Editing a nanobody against an HPt domain-containing protein

The starting design is a 118-residue nanobody set against a mostly helical surface of an HPt domain-containing protein from Robertkochia, possibly one domain of the full protein. All structures and outcomes here are computed predictions, not laboratory measurements.

Target: MNTTDKTQRVNILKLFEYCLNDRENLKELLELLNERVEEFLASARMYLKAKDRFSIARVSHRLRNSLLMIEARGLLDFLDVIEHECQQLDSIVFLEKLLEDFEAEYRLVQADIQQQMKRLYA

Starting binder: QVQLQESGGGLVQAGGSLRLSCAASGTIFSILAMGWYRQAPGKERELVAGIGESGNTDYADSVKSRFTISRDNAKNTVYLQMNSLKPEDTAVYYCAADDDSNNGDLYWGQGTQVTVSS

Computed backbone of the complex, before any changes:
């Protein structure tokens, strides 16, 4: 993780420094971040079924600050596209696919976080 | 807690107009968005109009050009101007607010009845 890794999707070291290099606090914050992403996915899918693009945009925007803390560029790029598509007429089909792609990227981010945490305890 | 108080509902003939108001009060951190939803008997609640803190708006297709949402940020108040009302606009109208205290969940008002007679 302090070396170039083709699969690295986030940088947890900035958050670790924010935690004053306390590994237990970092673990707690990463668990909270995971909860917020899971809540986002659930809420966005509920609003998608209701065709409430306004609320999809609101919850996407709210998640952004959490993802910035770990520099999750792939996820942030998906949020940018989601927020843009919420402004477009007849965007519901595109939003369905975008949420699926966001979730797929998120699962890769979770794996990357686990690998980086493992290195901090090694 | 954010509390929402709607006003302006009532009975109106088709083609008429109504103006709904909703004021937010209580413990407000930062209202990021406000909006109006409606629910007719036997139907699911649907978005009517929403407005963000920067003034960006969204409307249901069925009300576009007839309804106008606006907000007064200093008063934490949202308005819905409803023109050219039709019987199919008959519903309970609910105010909603996204305050930063509620992690993306909306606060809801109690609702105000709008009835449009032919």
């Amino acid at each position: 993780m302090n070396t170039t890794d083709k699969t690295q999707r986030v940088n947890i070291l900035k958050l670790f420094e924010y935690c004053l290099n306390d590994r237990e606090n970092l673990k707690e914050l990463l668990e909270l971040l995971n909860e917020r992403v899971e809540e986002f996915l659930a809420s966005a899918r509920m609003y998608l079924k209701a065709k409430d693009r306004f609320s999809i945009a609101r919850v996407s925007h709210r998640l952004r600050n959490s993802l910035l803390m770990i520099e999750a560029r792939g996820l942030l790029d998906f949020l940018d596209v989601i927020e843009h598509e919420c402004q477009q007429l007849d965007s519901i089909v595109f939003l369905e696919k975008l949420l699926e792609d966001f979730e797929a990227e998120y699962r890769l981010v979770q794996a990357d976080i686990q690998q980086q945490m493992k290195r901090l305890y090694a | 807690q954010v509390q929402l108080q709607e006003s302006g509902g009532g009975l109106v003939q088709a083609g008429g107009s109504l103006r709904l108001s909703c004021a937010a009060s209580g413990t407000i951190f930062s209202i990021l968005a406000m909006g109006w939803y409606r629910q007719a008997p036997g139907k699911e609640r649907e978005l009517v109009a929403g407005i963000g803190e920067s003034g960006n708006t969204d409307y249901a297709d069925s009300v576009k050009s007839r309804f106008t949402i606006s907000r007064d940020n200093a008063k934490n108040t949202v308005y819905l101007q409803m023109n050219s009302l039709k019987p199919e606009d008959t519903a309970v109208y609910y105010c909603a607010a996204d305050d930063d205290s509620n992690n993306g969940d909306l606060y809801w008002g109690q609702g105000t009845q709008v009835t449009v007679s032919s």

Numbering is sequential along each chain, without an antibody scheme. The binder's CDR3 loop pairs Asp98 with target Arg58 and Arg62, and Asp100 with target Arg62. Binder Ala33, Leu47 and Asp58 gather around target Phe54, while framework Tyr37 hydrogen-bonds to target Asp52 and Ser55. Each candidate edits the best binder so far, called the template, and is compared with it.

Problem: Binder Gly104, in CDR3, has a backbone hydrogen bond with target Arg58. Keep or toss p.Gly104Asp?

Solution: Keep; predicted binding improves, and this becomes the template. Asp104 retains that bond and adds a salt bridge to target Arg62, hydrogen bonds with Ser43 and Tyr47, and packing against Val59. These gains probably outweigh the nearby negative charge of target Glu39 and the loss of binder Asp100's salt bridge.

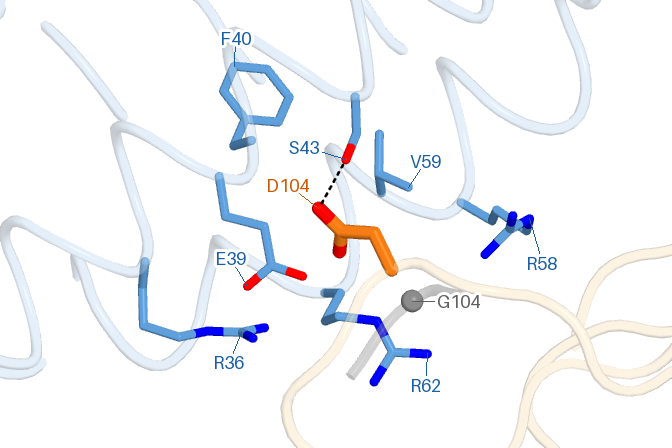
The p.Gly104Asp site, with the old residue gray, the new one orange, and target residues including Ser43, Arg58 and Arg62 blue. Throughout, dashed lines are the polar contacts of just the one model drawn; some don't hold up in repeat predictions, and the text doesn't count them.

Problem: Binder Leu32, in CDR1, has no lasting target contact. Is binding tighter, looser or the same with p.Leu32Trp?

Solution: About the same in the prediction, so the template stays. The indole lies against target Ala57, Arg58 and His61 and hydrogen-bonds to His61. Binder Asp104 loses target Ser43 and Tyr47, which may cancel the gain.

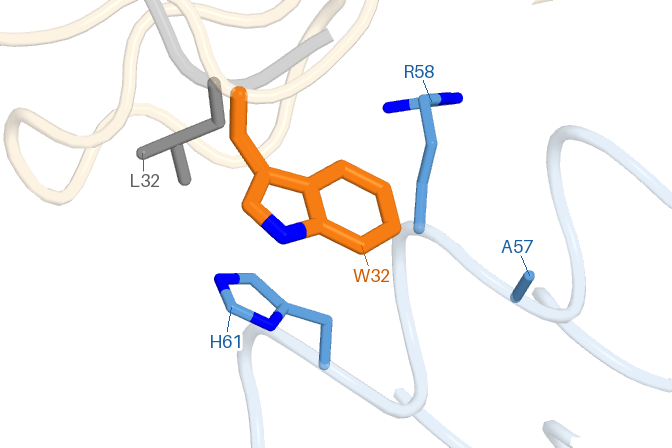
The edit p.Leu32Trp beside target Ala57, Arg58 and His61.

Problem: Binder Asn102, in CDR3, grazes target Arg36 and Arg62. How would the affinity of a candidate differing only by p.Asn102Arg compare?

Solution: Predicted affinity is comparable, and the template stays. The arginine sits near the like charge of target Arg36, while binder Tyr59 gains a backbone hydrogen bond with target Arg53. The effects may be small or offsetting.

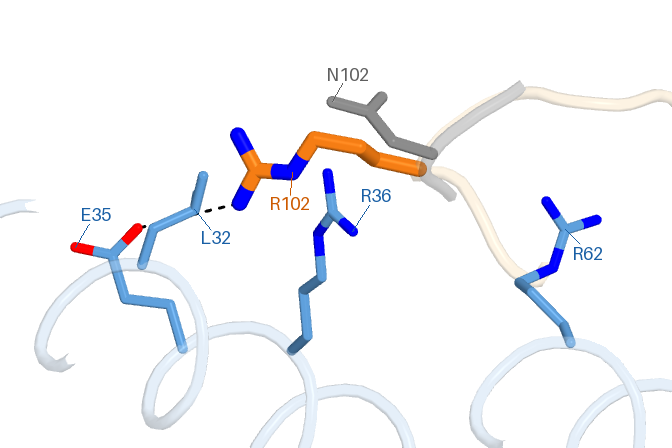
The edit p.Asn102Arg with target Glu35, Arg36 and Arg62.

Problem: Binder Asp105, in CDR3, lightly contacts target Tyr47 and Arg58. What is the effect of p.Asp105Phe?

Solution: Negative. Predicted binding is far worse, and the edit is dropped. The candidate cannot be reliably placed on the target, and the aspartate's sparse contacts do not explain why.

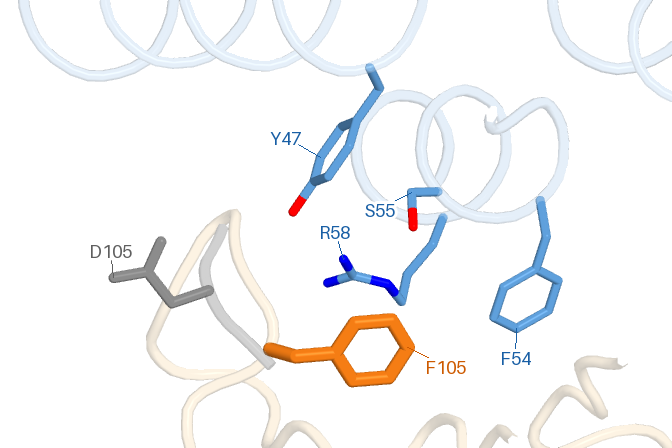
The edit p.Asp105Phe with target Tyr47, Phe54 and Arg58.

Problem: Binder Asn102 still skims target Arg36 and Arg62. Does p.Asn102Ala damage the interface?

Solution: No, binding is expected to hold; the template stays. Alanine only brushes target Arg36, Glu39 and Arg62, suggesting that this side chain contributes little.

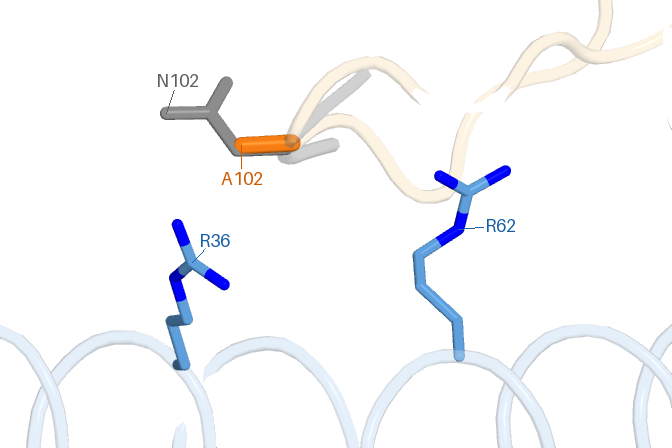
The edit p.Asn102Ala near target Arg36 and Arg62.

Problem: Binder Asn103, in CDR3, makes a backbone hydrogen bond with target Arg62. Keep or toss p.Asn103Gly?

Solution: Keep; computed binding improves, giving a new template. Glycine preserves the bond. Binder Asp100 regains its salt bridge to target Arg62, while binder Asp99 loses a backbone bond to it. Glycine's flexibility may help the loop settle around this arginine.

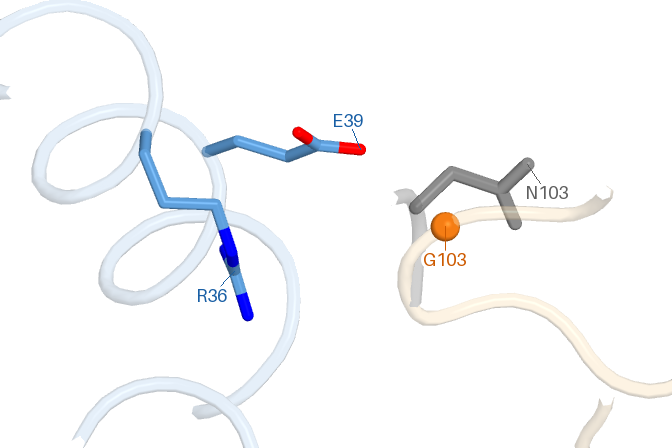
The edit p.Asn103Gly with target Arg36 and Glu39.

Problem: Binder Asp104 now forms salt bridges with target Arg36 and Arg62, alongside its hydrogen bonds and packing. What is the verdict on p.Asp104Glu: tighter, looser or the same?

Solution: Much looser, by prediction, so Asp104 stays. Glutamate keeps the hydrogen bonds with target Ser43, Tyr47 and Arg58, but loses the salt bridges and presses against Glu39. Its extra methylene probably misplaces the charge.

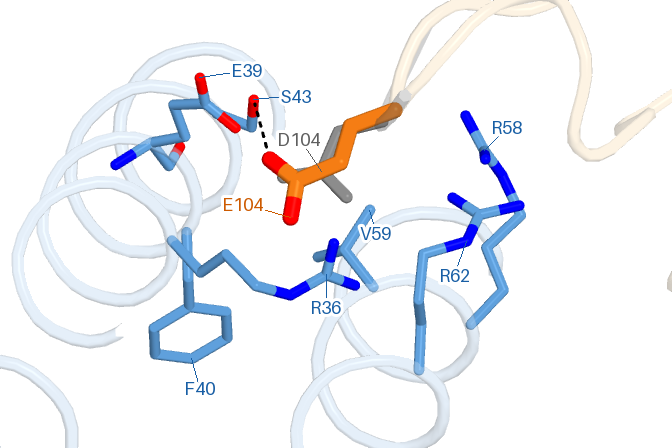
The edit p.Asp104Glu among target Arg36, Glu39, Ser43 and Arg62.

Problem: Imagine p.Asp104Arg instead, replacing the same partner of target Arg36 and Arg62. How would affinity compare?

Solution: Modelled affinity is far lower, and the template stays. Arginine scarcely reaches target Arg62, and binder Asp100 and Gly103 lose their bonds to it, although binder Asp105 engages target Tyr47 and Arg58. A long, positive side chain likely suits this arginine-rich patch poorly.

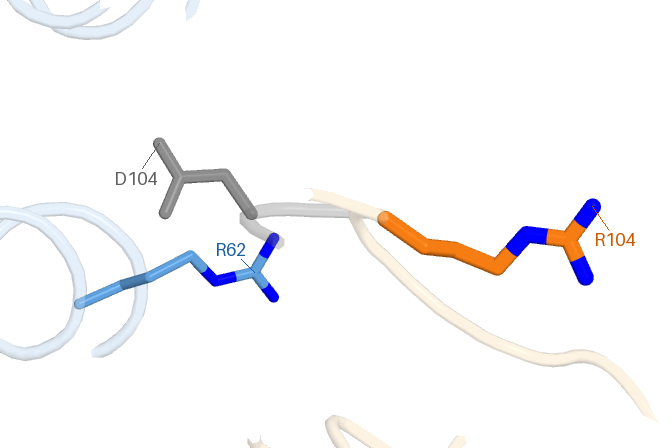
The edit p.Asp104Arg near target Arg62, with the old binder laid onto the new pose.

Problem: Binder Asp58, in CDR2, forms a salt bridge with target Arg53 and rests against Phe54. How does p.Asp58Ile affect binding?

Solution: Positively, in the prediction, and this becomes the template. Isoleucine nestles against target Arg53, Phe54, Cys86 and Gln87, and binder Tyr59 gains a backbone bond with target Arg53. Nonpolar packing seems worth more here than the salt bridge.

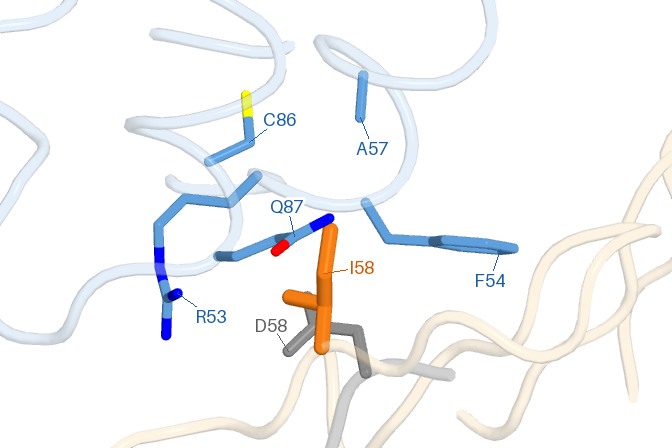
The edit p.Asp58Ile with target Arg53, Phe54, Cys86 and Gln87.

Problem: Binder Leu32 now grazes target Arg62, while Gly52 and Ser54 in CDR2 make no persistent target contact. Do p.Leu32Trp, p.Gly52Thr and p.Ser54Gly together damage the interface?

Solution: No, predicted binding benefits, and all three enter the template. Trp32 meets target Ala57 and Arg58 and hydrogen-bonds to His61; binder Thr52 and Gly54 remain unengaged. Binder Asn56 reaches target Gln87, though contacts with target Ser43 and Leu89 are lost. Tryptophan alone is neutral on an earlier template, so the edits may cooperate, but none can take sole credit.

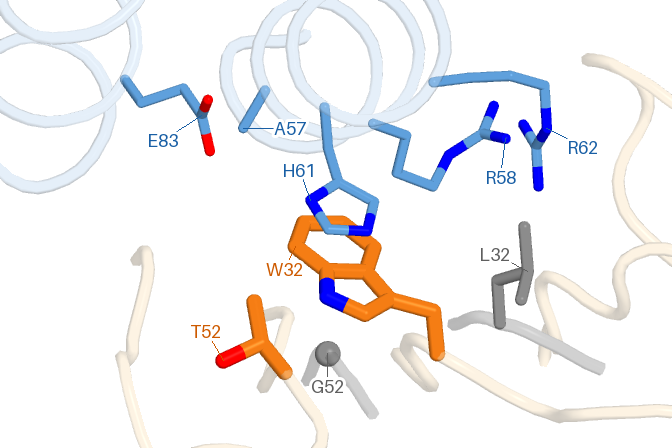
The edits p.Leu32Trp and p.Gly52Thr with target Ala57, Arg58, His61 and Glu83.

Problem: Binder Asp100, in CDR3, pairs with target Arg62. Keep or toss p.Asp100Glu?

Solution: Either; predicted binding is about unchanged, and the template stays. Glutamate gives up the salt bridge, perhaps affordably because binder Asp98 and Asp104 also engage that arginine.

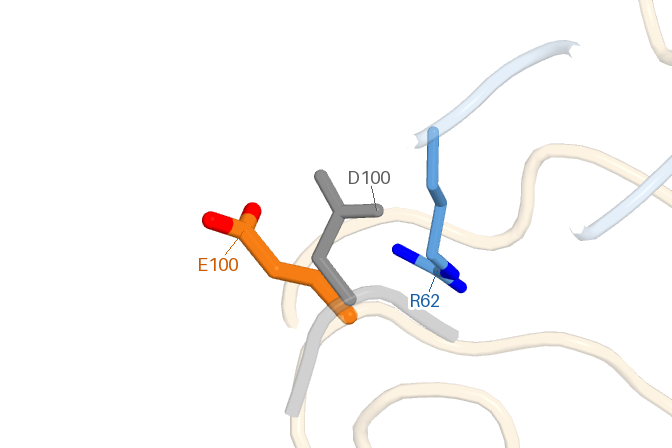
The edit p.Asp100Glu beside target Arg62.

Problem: Binder Ile58 contacts target Arg53, Phe54, Cys86 and Gln87. Is binding tighter, looser or the same with p.Ile58Asp?

Solution: Looser, as computed, so Ile58 stays. The salt bridge to target Arg53 returns but the packing disappears, again suggesting that nonpolar contact matters more.

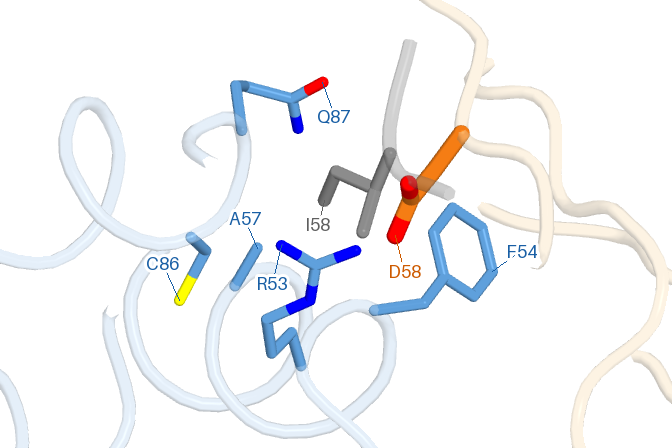
The edit p.Ile58Asp with target Arg53, Phe54, Cys86 and Gln87.

Problem: Binder Ala33, in CDR1, sits against target Phe54 and Arg58. How would affinity compare with p.Ala33Tyr alone?

Solution: Predicted affinity is lower, so Ala33 stays. Tyrosine extends to target Ala57 and His61, but binder Trp32 loses its hydrogen bond and its packing on target Ala57 and Arg58. The neighbouring rings probably compete for space.

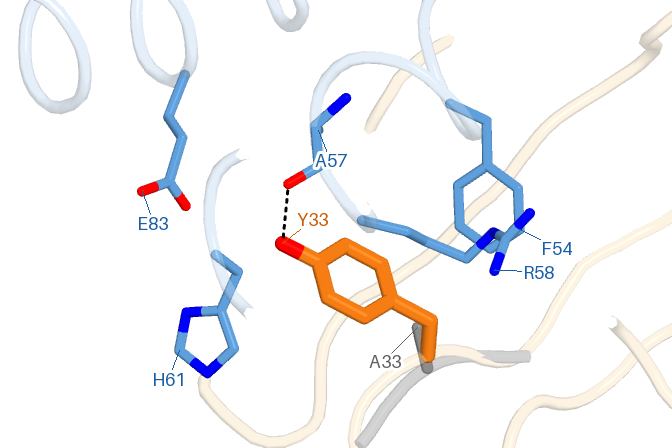
The edit p.Ala33Tyr with target Phe54, Ala57, Arg58 and His61.

Problem: Binder Ile58 covers target Arg53, Phe54, Cys86 and Gln87. What is the effect of p.Ile58Met?

Solution: Neutral, by prediction; the template stays. Methionine touches the same residues, so a similarly sized nonpolar side chain apparently serves as well.

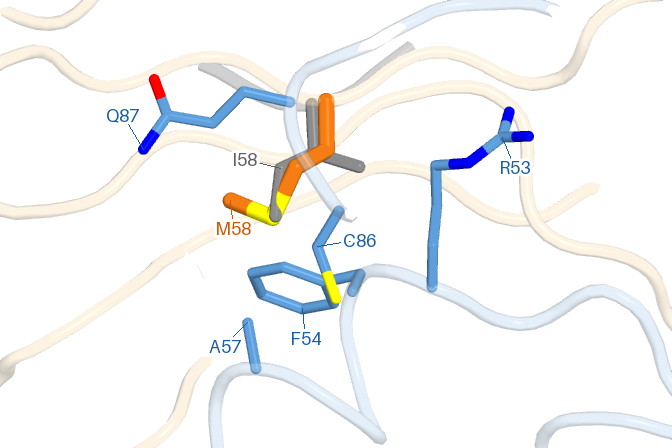
The edit p.Ile58Met with target Arg53, Phe54, Cys86 and Gln87.

Problem: In CDR2, binder Gly50 and Ile51 brush target Phe54, and binder Tyr59 has a backbone bond with target Arg53. Do p.Gly50Glu, p.Ile51Met and p.Tyr59Ala together damage the interface?

Solution: Yes, predicted binding suffers greatly, and the edits are dropped. No dependable binding arrangement emerges, so contacts cannot explain the loss or single out an edit.

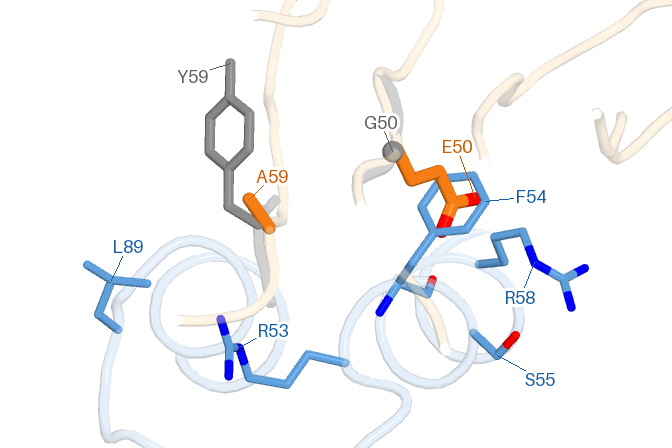
The edits p.Tyr59Ala and p.Gly50Glu near target Arg53 and Phe54, with the candidate laid onto the template's pose.

Problem: Binder Leu106, in CDR3, leans on target Arg58. Keep or toss p.Leu106Tyr?

Solution: Toss; modelled binding worsens. Tyrosine adds packing on target Phe54 and hydrogen bonds to Ser55 and Arg58. However, binder Ala33 loses target Arg58, and binder Asp104 loses target Val59 and its Arg62 salt bridge. The larger ring may displace more valuable contacts than it adds.

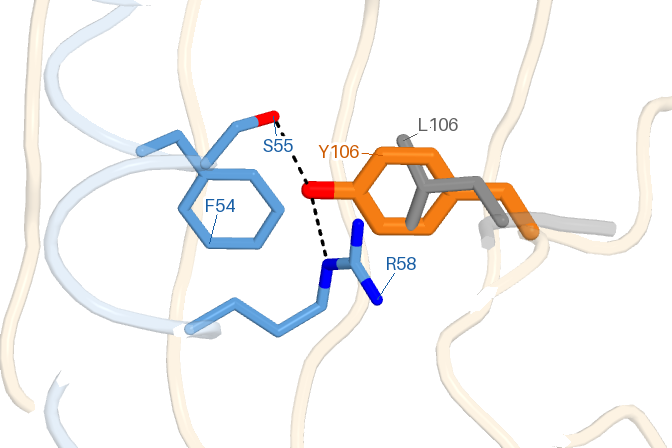
The edit p.Leu106Tyr with target Phe54, Ser55 and Arg58.

Problem: Binder Ile58 still lies against target Arg53, Phe54, Cys86 and Gln87. What is the verdict on p.Ile58Gly: tighter, looser or the same?

Solution: Much looser in the prediction, so the template stays. Glycine holds no lasting contact, binder Tyr37 leaves target Phe54, and binder Asp61 loses a hydrogen bond to target Asp90's backbone. The likely cost is having neither isoleucine's packing nor aspartate's salt bridge.

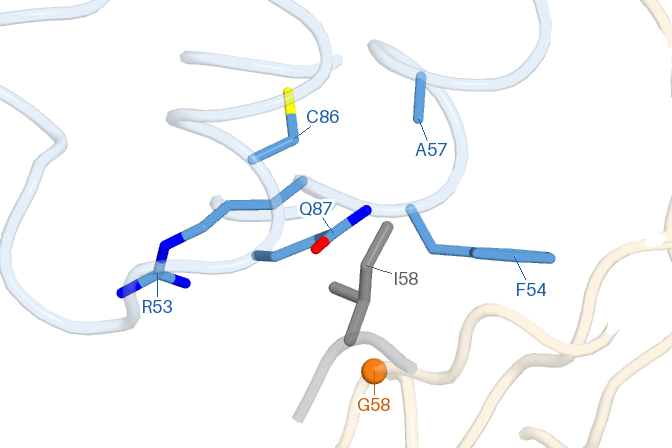
The edit p.Ile58Gly with target Arg53, Phe54, Cys86 and Gln87.

The best design carries p.Leu32Trp, p.Gly52Thr, p.Ser54Gly, p.Asp58Ile, p.Asn103Gly and p.Gly104Asp. It is predicted to bind far better than the start, with a confidently modelled interface.

Final binder: QVQLQESGGGLVQAGGSLRLSCAASGTIFSIWAMGWYRQAPGKERELVAGITEGGNTIYADSVKSRFTISRDNAKNTVYLQMNSLKPEDTAVYYCAADDDSNGDDLYWGQGTQVTVSS

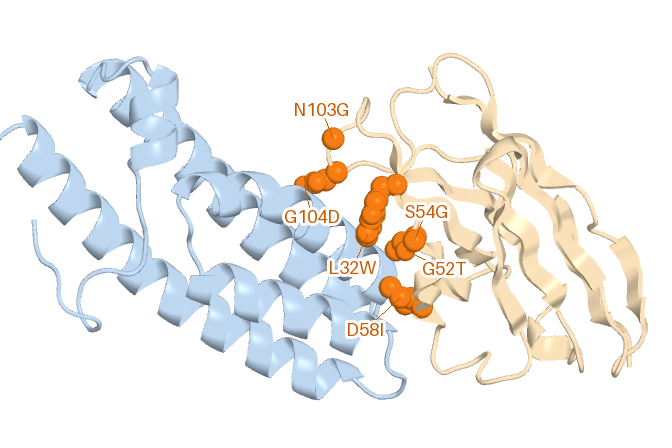
The final complex, with the target pale blue, the binder pale orange and side chains that differ from the start as orange spheres.

The predictions favor an acidic CDR3 facing target Arg58 and Arg62, with a short aspartate at binder position 104 and glycine at 103. Binder Asp98 also pairs with these arginines, and framework Tyr37 and Leu47 cover target Asp52 and Phe54, though no edit tests them. Against target Arg53, Phe54, Cys86 and Gln87, the predictions favor nonpolar isoleucine or methionine at binder position 58. Binder Trp32, facing target His61, is favored in company with binder Thr52 and Gly54. Binder positions 100 and 102 tolerate the substitutions tried.

On the binder, the predictions argue against glutamate or arginine at 104, aspartate or glycine at 58, tyrosine in place of Ala33 or Leu106, phenylalanine at 105, and the combined edits at 50, 51 and 59. They favor adding contacts only where the important existing ones survive.